Mutants of an antibody Fv designed against flagellar protein FliT

The target is flagellar protein FliT from Hyphomicrobiales: MRPSYERQLAALEASYRELLLSALQGCAKGQWGLFGSYERVGLRDPAREELLELGSKIERLRHKCGIEPFQLHERFLQMGSRLSNTPGEPKLAQRWLDELT

The starting Fv, numbered sequentially along each chain, is: VH: QVQLVQSGAEVKKPGSSVKVSCKASGGTFSISSISWVRQAPGQGLEYLGYIIPENGTARYNQKFKGRVTITADKSTSTAYMELSSLRSEDTAVYYCARELYDDYSDEASDYWGQGTMVTVSS VL: DVVMTQSPLSLPVTLGQPASISCRSSQSLQDDDGDDYLYWFQQRPGQSPRRLIYKASNRDSGVPDRFSGSGSGTDFTLKISRVEAEDVGVYYCMQDFDDPPTFGQGTKLEIK

Predicted starting complex, target first:
Amino acid sequence: MRPSYERQLAALEASYRELLLSALQGCAKGQWGLFGSYERVGLRDPAREELLELGSKIERLRHKCGIEPFQLHERFLQMGSRLSNTPGEPKLAQRWLDELT
Amino acid sequence: QVQLVQSGAEVKKPGSSVKVSCKASGGTFSISSISWVRQAPGQGLEYLGYIIPENGTARYNQKFKGRVTITADKSTSTAYMELSSLRSEDTAVYYCARELYDDYSDEASDYWGQGTMVTVSS
Amino acid sequence: DVVMTQSPLSLPVTLGQPASISCRSSQSLQDDDGDDYLYWFQQRPGQSPRRLIYKASNRDSGVPDRFSGSGSGTDFTLKISRVEAEDVGVYYCMQDFDDPPTFGQGTKLEIK
Repeated sequence: MRPSYERQLAALEASYRELLLSALQGCAKGQWGLFGSYERVGLRDPAREELLELGSKIERLRHKCGIEPFQLHERFLQMGSRLSNTPGEPKLAQRWLDELT
Repeated sequence: QVQLVQSGAEVKKPGSSVKVSCKASGGTFSISSISWVRQAPGQGLEYLGYIIPENGTARYNQKFKGRVTITADKSTSTAYMELSSLRSEDTAVYYCARELYDDYSDEASDYWGQGTMVTVSS
Repeated sequence: DVVMTQSPLSLPVTLGQPASISCRSSQSLQDDDGDDYLYWFQQRPGQSPRRLIYKASNRDSGVPDRFSGSGSGTDFTLKISRVEAEDVGVYYCMQDFDDPPTFGQGTKLEIK
């Protein structure tokens, strides 16, 4: 792995985790929707676009390094594809938050 | 204000070890990396290695493999570089340098410590 | 290791005149996105190094605009449009593309 890529990945992934934890806290409290296209119904976290952008940067860099996709972002995307307009999102957000803390 | 403060100058005998500290203040320590670079008197810069405090990953220049150990203590925001089996050619100023990503940017900010003179003499 | 070769190694310059420093790498420093992992540092007498330019052409915050970086692949140049007394020091290029990161030999800039 190129040394600059390794250091950049570590920083981006730490930032992703911090942003994700904050977003999950709001989602668990019912303040906003976080996953999928939930924002179309008026319940959205402003950080969702930032998570998508940051996750895309991380995945491009991981691909360049020949390593597995970033599990946090993969799960974020996977939950989004399953949970658009789905009841129970706050409880699932809380469960994930508990696993990460 | 981001700042890196290194431990003081050291005089060592050949065959001994030295451990230099680098205390970082300002910014989030876990979203940075700490590199170590040395400069022999009148000479250029030479890269020793780096540490990523978030996950503890350390990488070393193969030239120093087996002699250099880089560590970090997140609770004190301090990185350390230990060089063992010291030789006279290890006489140099040792610098720590920090890359800090403090706004989610792709481009880190660059910060350097004041340097630590290590003199190896018999 | 990637060898970084600077030219000239000594650069006497008249105040107010331009200065140009060349850096060549033994292999391309450009990644698939077209970024060049080439960096320029300034070390004033008795001071720690300071990064001036990142990724070949981007000035760090607080670096005067008389400093500019250019080049790609294996050939890079640092230019100072009008040399000032405070620019005295040693300039290093560095690659951060392949392990380990490596520096050029340094170019000592002096006022003549």

All structures and outcomes here are computed, and none rests on a binding measurement.

The first mutant is VL D33F, in CDR-L1, where Asp33 lies against target Lys64 and forms a salt bridge with it. Its predicted binding is weaker than that of the starting Fv, which remains the working design. The mutant cannot be placed reliably on the target, so its contacts are unknown. Phenylalanine cannot pair with the charge of a lysine, which makes loss of the salt bridge the likely cost.

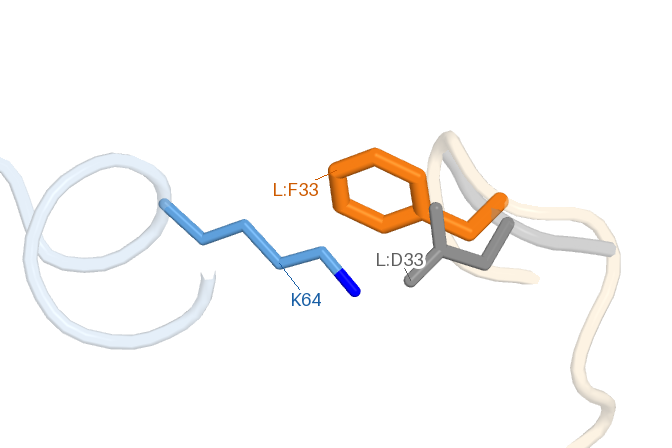
VL D33F is laid onto the earlier design's pose near target Lys64, with the old side chain in gray, the new one in orange and the target in blue. In every panel, a dashed line is a polar contact in that particular model; a bond that most other predictions lack is treated as absent in the text.

VH D106P replaces a CDR-H3 aspartate that forms a salt bridge with target Lys57. The mutation is likely a wash, and it is not kept. Pro106 makes no lasting contact with the target. The ion pair apparently contributes little, as often happens when water can solvate both charges equally well.

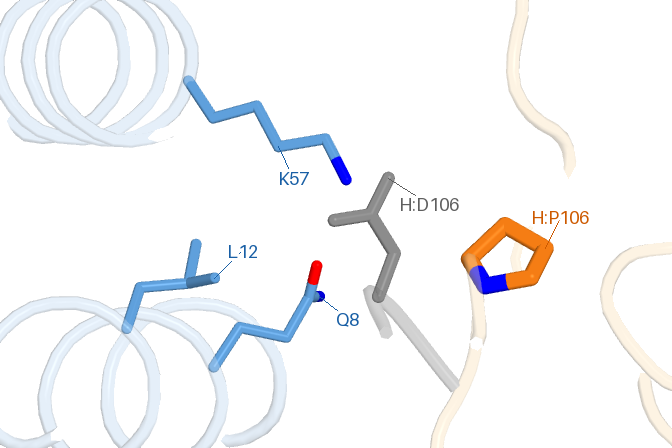
VH D106P is shown with target Gln8, Leu12 and Lys57.

VH I31K changes a CDR-H1 isoleucine that rests on target Ala14. Against the target, this form is predicted to perform better than the working design, and it takes over that role. Lys31 lies against target Ser15 and forms a salt bridge with target Glu18. The gain probably comes from a long, positively charged side chain reaching an acidic group that isoleucine cannot engage.

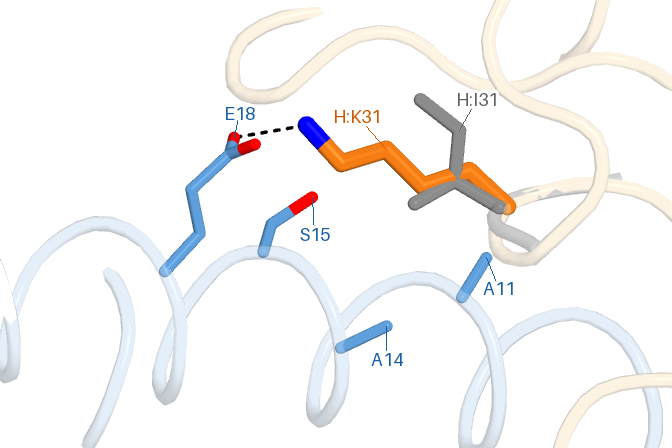
VH I31K is shown with target Ala11, Ala14, Ser15 and Glu18.

The next mutant combines VH K31I/Y104D with VL D96T. VH Lys31 contacts target Ser15 and Glu18, and VH Tyr104 in CDR-H3 packs against and hydrogen-bonds to target Glu50. VL Asp96 in CDR-L3 has a backbone hydrogen bond with target Ser4 and a salt bridge with target Arg7. Predicted affinity is severely compromised, and the working design stands. No dependable pose emerges. Removing two salt bridges and placing an aspartate near target Glu50 could all contribute, but their shares cannot be separated.

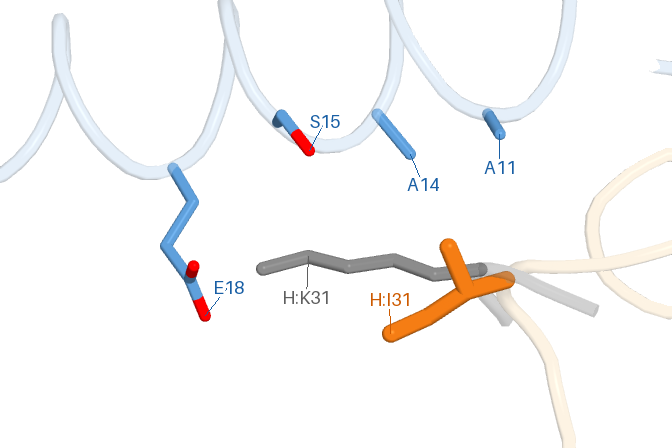
VH K31I is laid onto the earlier design's pose with target Ala11, Ala14, Ser15 and Glu18.

VH S33F alters a CDR-H1 serine that sits against target Arg7. The computed binding of this mutant is far weaker than that of the working design, so serine stays. Its placement on the target is uncertain. Target Arg7 is also approached by VH Tyr50, VH Glu99 and VL Asp96, so a phenyl ring probably crowds a site with room for only a small side chain.

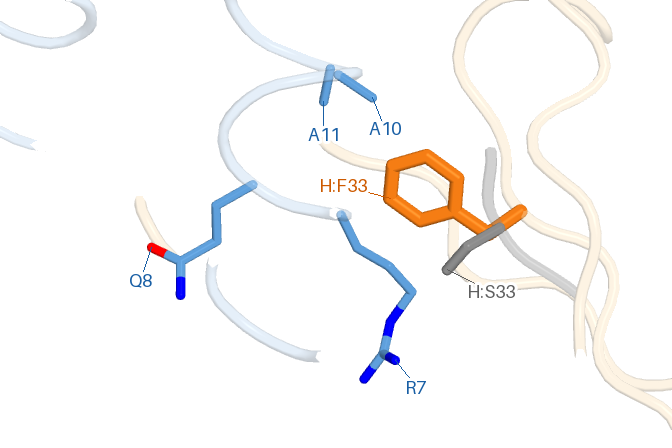
VH S33F is shown with target Arg7, Gln8, Ala10 and Ala11.

VH S33R/Y50L/I52P changes the same serine and two CDR-H2 residues, all in contact with target Arg7. Tyr50 also touches target Pro3 and hydrogen-bonds to target Glu6, while Ile52 meets target Glu6 and Ala10. The combination is likely a large setback and is dropped. The modelled complex is too uncertain to assign contacts. Plausible causes include repulsion between two arginines, loss of the aromatic surface and a backbone constrained by proline.

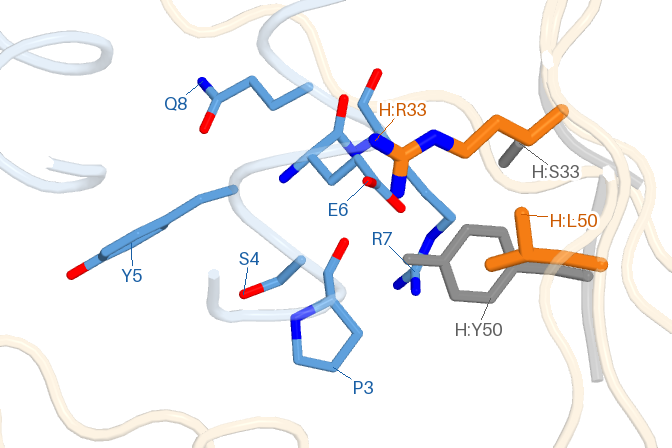
VH S33R/Y50L is laid onto the earlier design's pose with the target stretch from Pro3 to Gln8.

VH Y101F removes the hydroxyl from a CDR-H3 tyrosine that lies on target Gln8 and Ala11. This form is expected to perform better than the working design and is carried forward. The pose shifts, and Phe101 contacts target Arg7 and Leu12 as well as Gln8 and Ala11. VH Lys31 trades its salt bridge with target Glu18 for one with target Glu50 and gains contact with target Leu12. VH Ile52 exchanges target Glu6 for Ala11, and VH Tyr50 leaves target Pro3. A ring without a polar tip probably settles more easily against the nonpolar alanine and leucine.

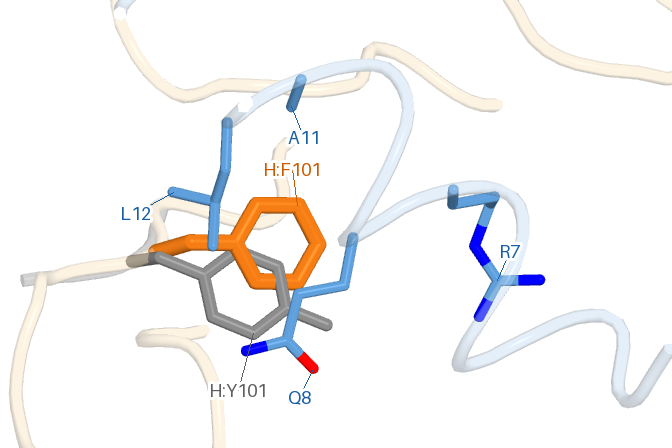
VH Y101F is shown with target Arg7, Gln8, Ala11 and Leu12, with the old binder laid onto the new pose.

VH E54L/D103E comes together with VL P101L. VH Glu54 in CDR-H2 contacts target Ala14, Ser15 and Glu18 and hydrogen-bonds to the Ser15 backbone. VH Asp103 in CDR-H3 touches target Leu54 near the like charges of target Glu50 and Glu53, and VL Pro101 in CDR-L3 only grazes target Pro3 and Arg7. Predicted affinity is improved, and all three mutations enter the working design.

VH Leu54 rests on target Ala14 and Ser15, and the framework residue VH Lys74 gains a salt bridge with target Glu18. VH Glu103 packs against target Glu53 and Leu54 but stays near Glu50, while VL Leu101 remains marginal. VH Tyr50 loses its hydrogen bond to target Glu6, and VH Asn55 its packing against target Ala14. Removing a negative charge beside target Glu18 may help, although no mutant isolates that effect.

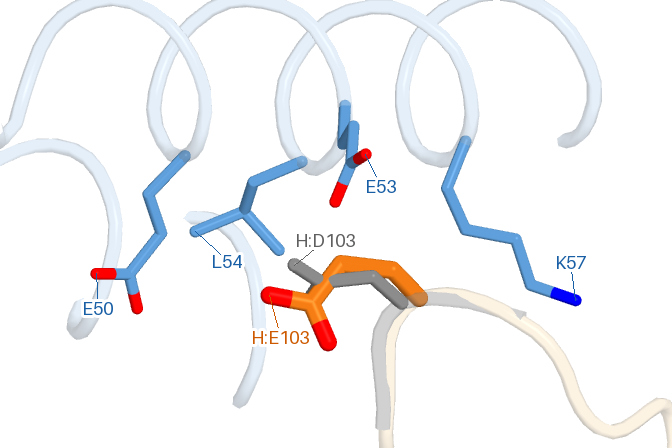
VH D103E is shown with target Glu50, Glu53, Leu54 and Lys57.

VH N55Y/D102M/E103F replaces Glu103, with its contacts to target Glu53 and Leu54, and two peripheral residues. Asn55 in CDR-H2 brushes target Ala14, and Asp102 in CDR-H3 brushes target Leu12 and Lys57. Modelled binding is far weaker than that of the working design, which is retained. In a shifted pose, Tyr55 touches target Ala10 and hydrogen-bonds to target Glu13, Met102 has no stable partner, and Phe103 meets target Ala11, Leu12, Ser15 and Leu54. VH Lys31 leaves target Leu12 and Glu50 for Glu18, VH Ile52 leaves target Ala11 for Glu6, and VH Tyr50 regains its hydrogen bond. The new contacts may come at the expense of the arrangement that accompanies VH Phe101.

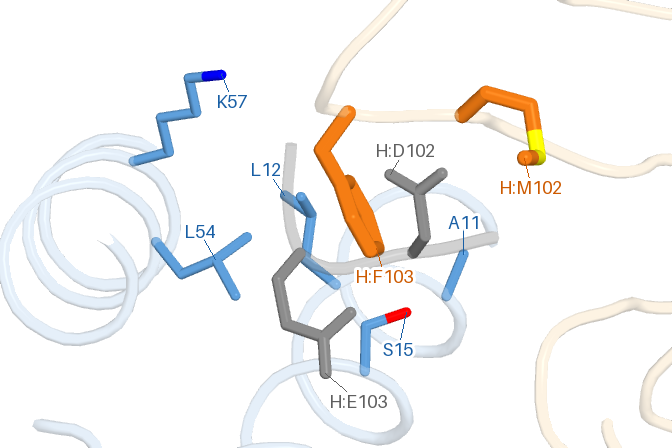
VH D102M/E103F is shown with target Ala11, Leu12, Ser15, Leu54 and Lys57, with the old binder laid onto the new pose.

VL K55H changes a CDR-L2 lysine that scarcely reaches target Tyr5. The mutation is likely neutral and is not adopted. His55 has no persistent target contact, consistent with a position at the edge of the interface.

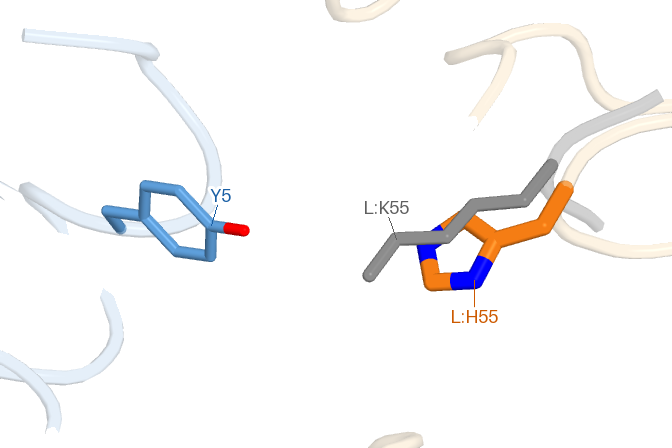
VL K55H is shown with target Tyr5.

VL F97Y adds a hydroxyl to a CDR-L3 phenylalanine lying against target Arg2. This form is predicted to perform on a par with the working design, which is unchanged. Tyr97 keeps the contact, and VH Lys31 gains one with target Leu54. Either ring seems to offer the arginine a similar surface.

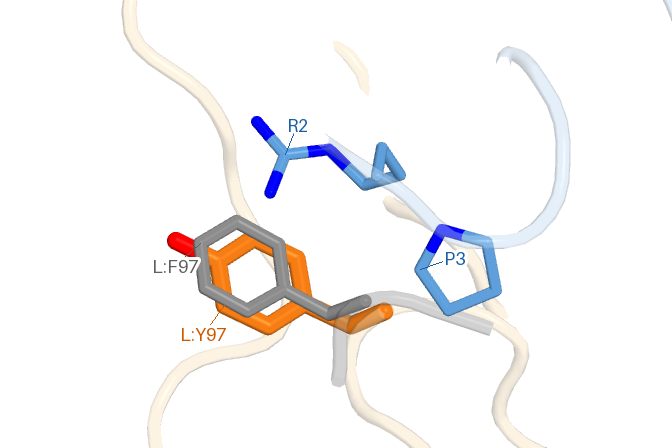
VL F97Y is shown with target Arg2 and Pro3.

VH K31Q/F101T is paired with VL F97D. VH Lys31 engages target Leu12 and Glu50, VH Phe101 covers target Arg7, Gln8, Ala11 and Leu12, and VL Phe97 touches target Arg2. Computed affinity is greatly reduced, and the mutant is set aside. VH Gln31 makes only glancing contacts, VH Thr101 hydrogen-bonds to target Arg7, and VL Asp97 forms a salt bridge with target Arg2. VH Glu103 loses its contacts. The new polar interactions probably cannot make up for the lost ring packing and lysine salt bridge.

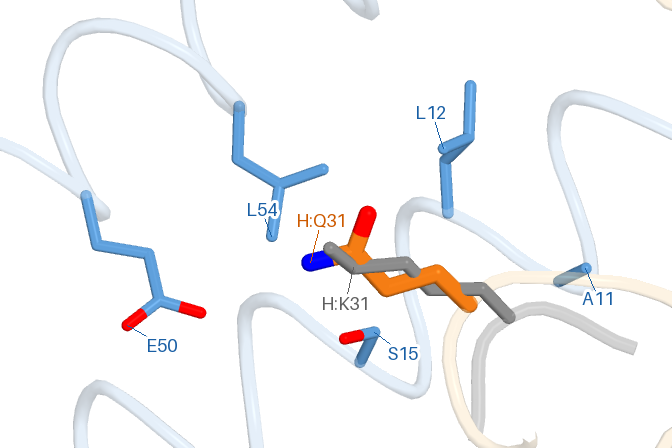
VH K31Q is shown with target Ala11, Leu12, Ser15, Glu50 and Leu54.

VL Y37G removes a CDR-L1 side chain that packs against and hydrogen-bonds to target Tyr5. The mutation is likely a wash, and tyrosine is retained. Gly37 only skims target Arg2. Elsewhere, VL Asp31 gains a salt bridge with that arginine, VL Asp96 meets target Pro3, and VL Lys55 approaches the like charge of target Lys64. The new contacts may offset the loss, or the tyrosine may contribute little.

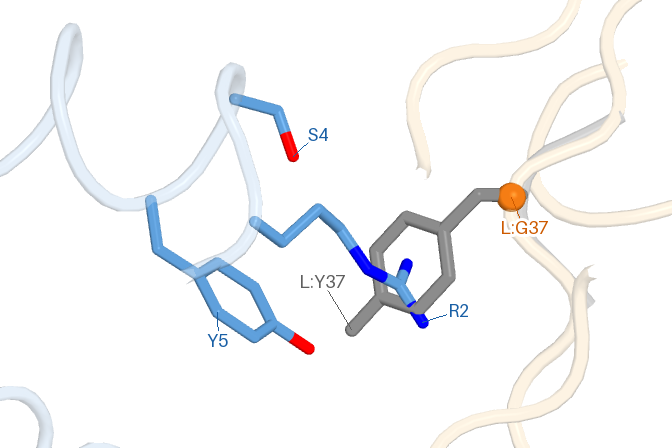
VL Y37G is shown with target Arg2, Ser4 and Tyr5.

VH S33W/N55L/F101W changes Ser33 beside target Arg7, Asn55 at the fringe of target Ala14, and Phe101 on target Arg7, Gln8, Ala11 and Leu12. This form is expected to perform far worse than the working design and is not kept. It yields no trustworthy pose. Crowding by Trp33 would agree with the result for VH S33F, so the mutant says little about the other two mutations.

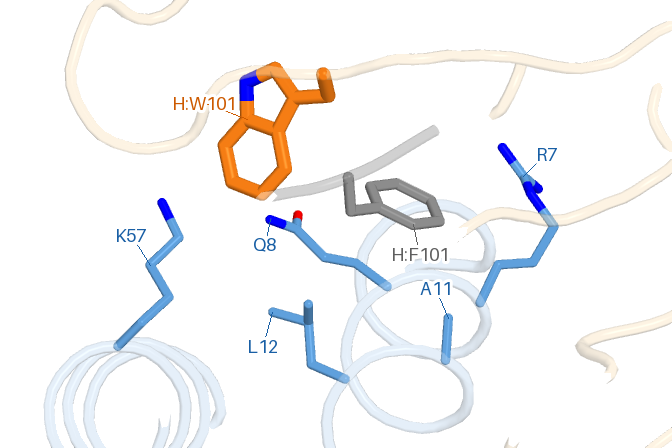
VH F101W is laid onto the earlier design's pose with target Arg7, Gln8, Ala11, Leu12 and Lys57.

VH F101L/E103D is combined with VL D96S. VH Phe101 occupies the same patch, VH Glu103 lies on target Glu53 and Leu54, and VL Asp96 touches target Ser4 and pairs with target Arg7. Predicted affinity is severely compromised, and the working design holds. The new contacts cannot be assigned with confidence. Losing both an aromatic ring and a countercharge at target Arg7 is a plausible explanation.

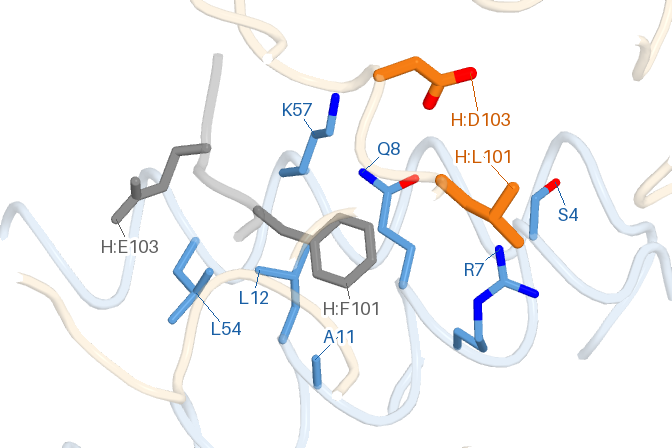
VH F101L/E103D is laid onto the earlier design's pose with target Ser4, Arg7, Gln8, Ala11, Leu12, Leu54 and Lys57.

VH I52L/E103Y comes with VL K55I. VH Ile52 rests on target Ala10 and Ala11, VH Glu103 contacts target Glu53 and Leu54, and VL Lys55 just reaches target Tyr5. Predicted binding is far weaker than that of the working design, and the mutations are dropped. VH Leu52 contacts target Glu6, Arg7 and Ala10, VH Tyr103 meets target Ser15 and Leu54, and VL Ile55 has no stable contact. VH Lys31 moves from target Leu12 and Glu50 to Ser15 and Glu18, VH Leu54 loses target Ser15, and VH Tyr50 regains target Pro3. The same lysine switch occurs in the mutant containing VH E103F, suggesting that a ring at VH 103 disturbs the interface, though neither mutation is tested alone.

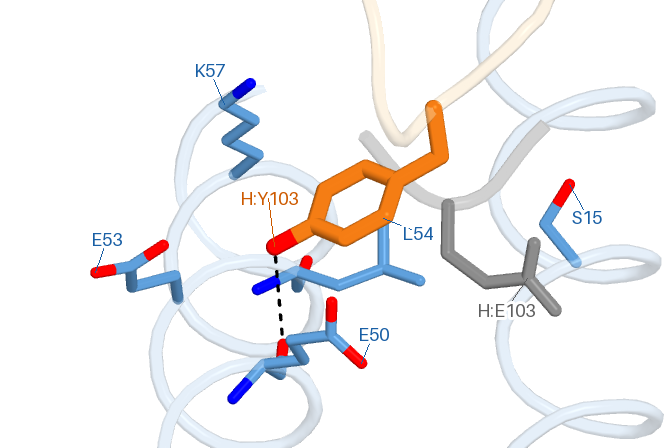
VH E103Y is shown with target Ser15, Glu50, Glu53, Leu54 and Lys57, with the old binder laid onto the new pose.

The best design overall carries VH I31K/E54L/Y101F/D103E and VL P101L. It has a confidently modelled interface and is predicted to bind far better than the starting Fv. Its sequence is: VH: QVQLVQSGAEVKKPGSSVKVSCKASGGTFSKSSISWVRQAPGQGLEYLGYIIPLNGTARYNQKFKGRVTITADKSTSTAYMELSSLRSEDTAVYYCARELFDEYSDEASDYWGQGTMVTVSS VL: DVVMTQSPLSLPVTLGQPASISCRSSQSLQDDDGDDYLYWFQQRPGQSPRRLIYKASNRDSGVPDRFSGSGSGTDFTLKISRVEAEDVGVYYCMQDFDDPLTFGQGTKLEIK

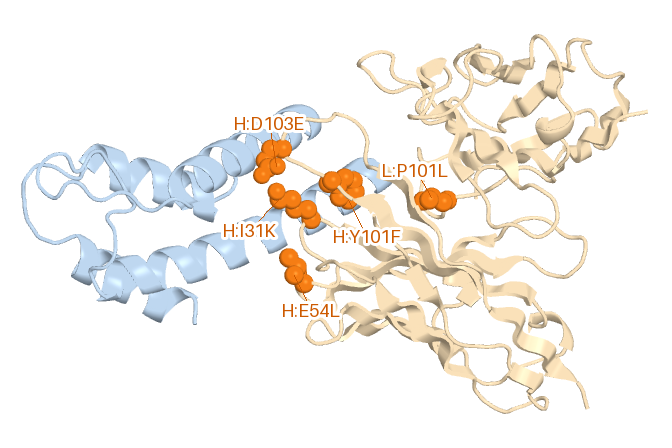
The whole final complex is shown with the target in pale blue, the binder in pale orange and the side chains that differ from the start as orange spheres.

The predictions favor a binder that surrounds target Arg7 with acidic side chains at VH 99 and VL 96, a tyrosine at VH 50 and a small residue at VH 33. Along the same target helix, they favor nonpolar packing by VH Phe101 on Ala11 and Leu12, VH Ile52 on Ala10 and Ala11, and VH Leu54 on Ala14 and Ser15. Complementary charges border this core, with VH Lys31 at target Glu50, VH Arg59 at target Glu6, VH Lys74 at target Glu18, and VL Asp33 and Asp35 at target Lys64. Single mutations support VH Lys31, Ser33 and Phe101 and VL Asp33, whereas the other preferences rest on modelled contacts or combined mutations. VH 106 and VL 37, 55 and 97 tolerate the single changes tried.

The predictions argue against bulk at VH 33, a ring hydroxyl at VH 101 and exchanging the charge at VL 33 for a nonpolar ring. Less certainly, they also disfavor removing the acid at VL 96, replacing VH Phe101 with a smaller side chain, and placing an aromatic residue at VH 103.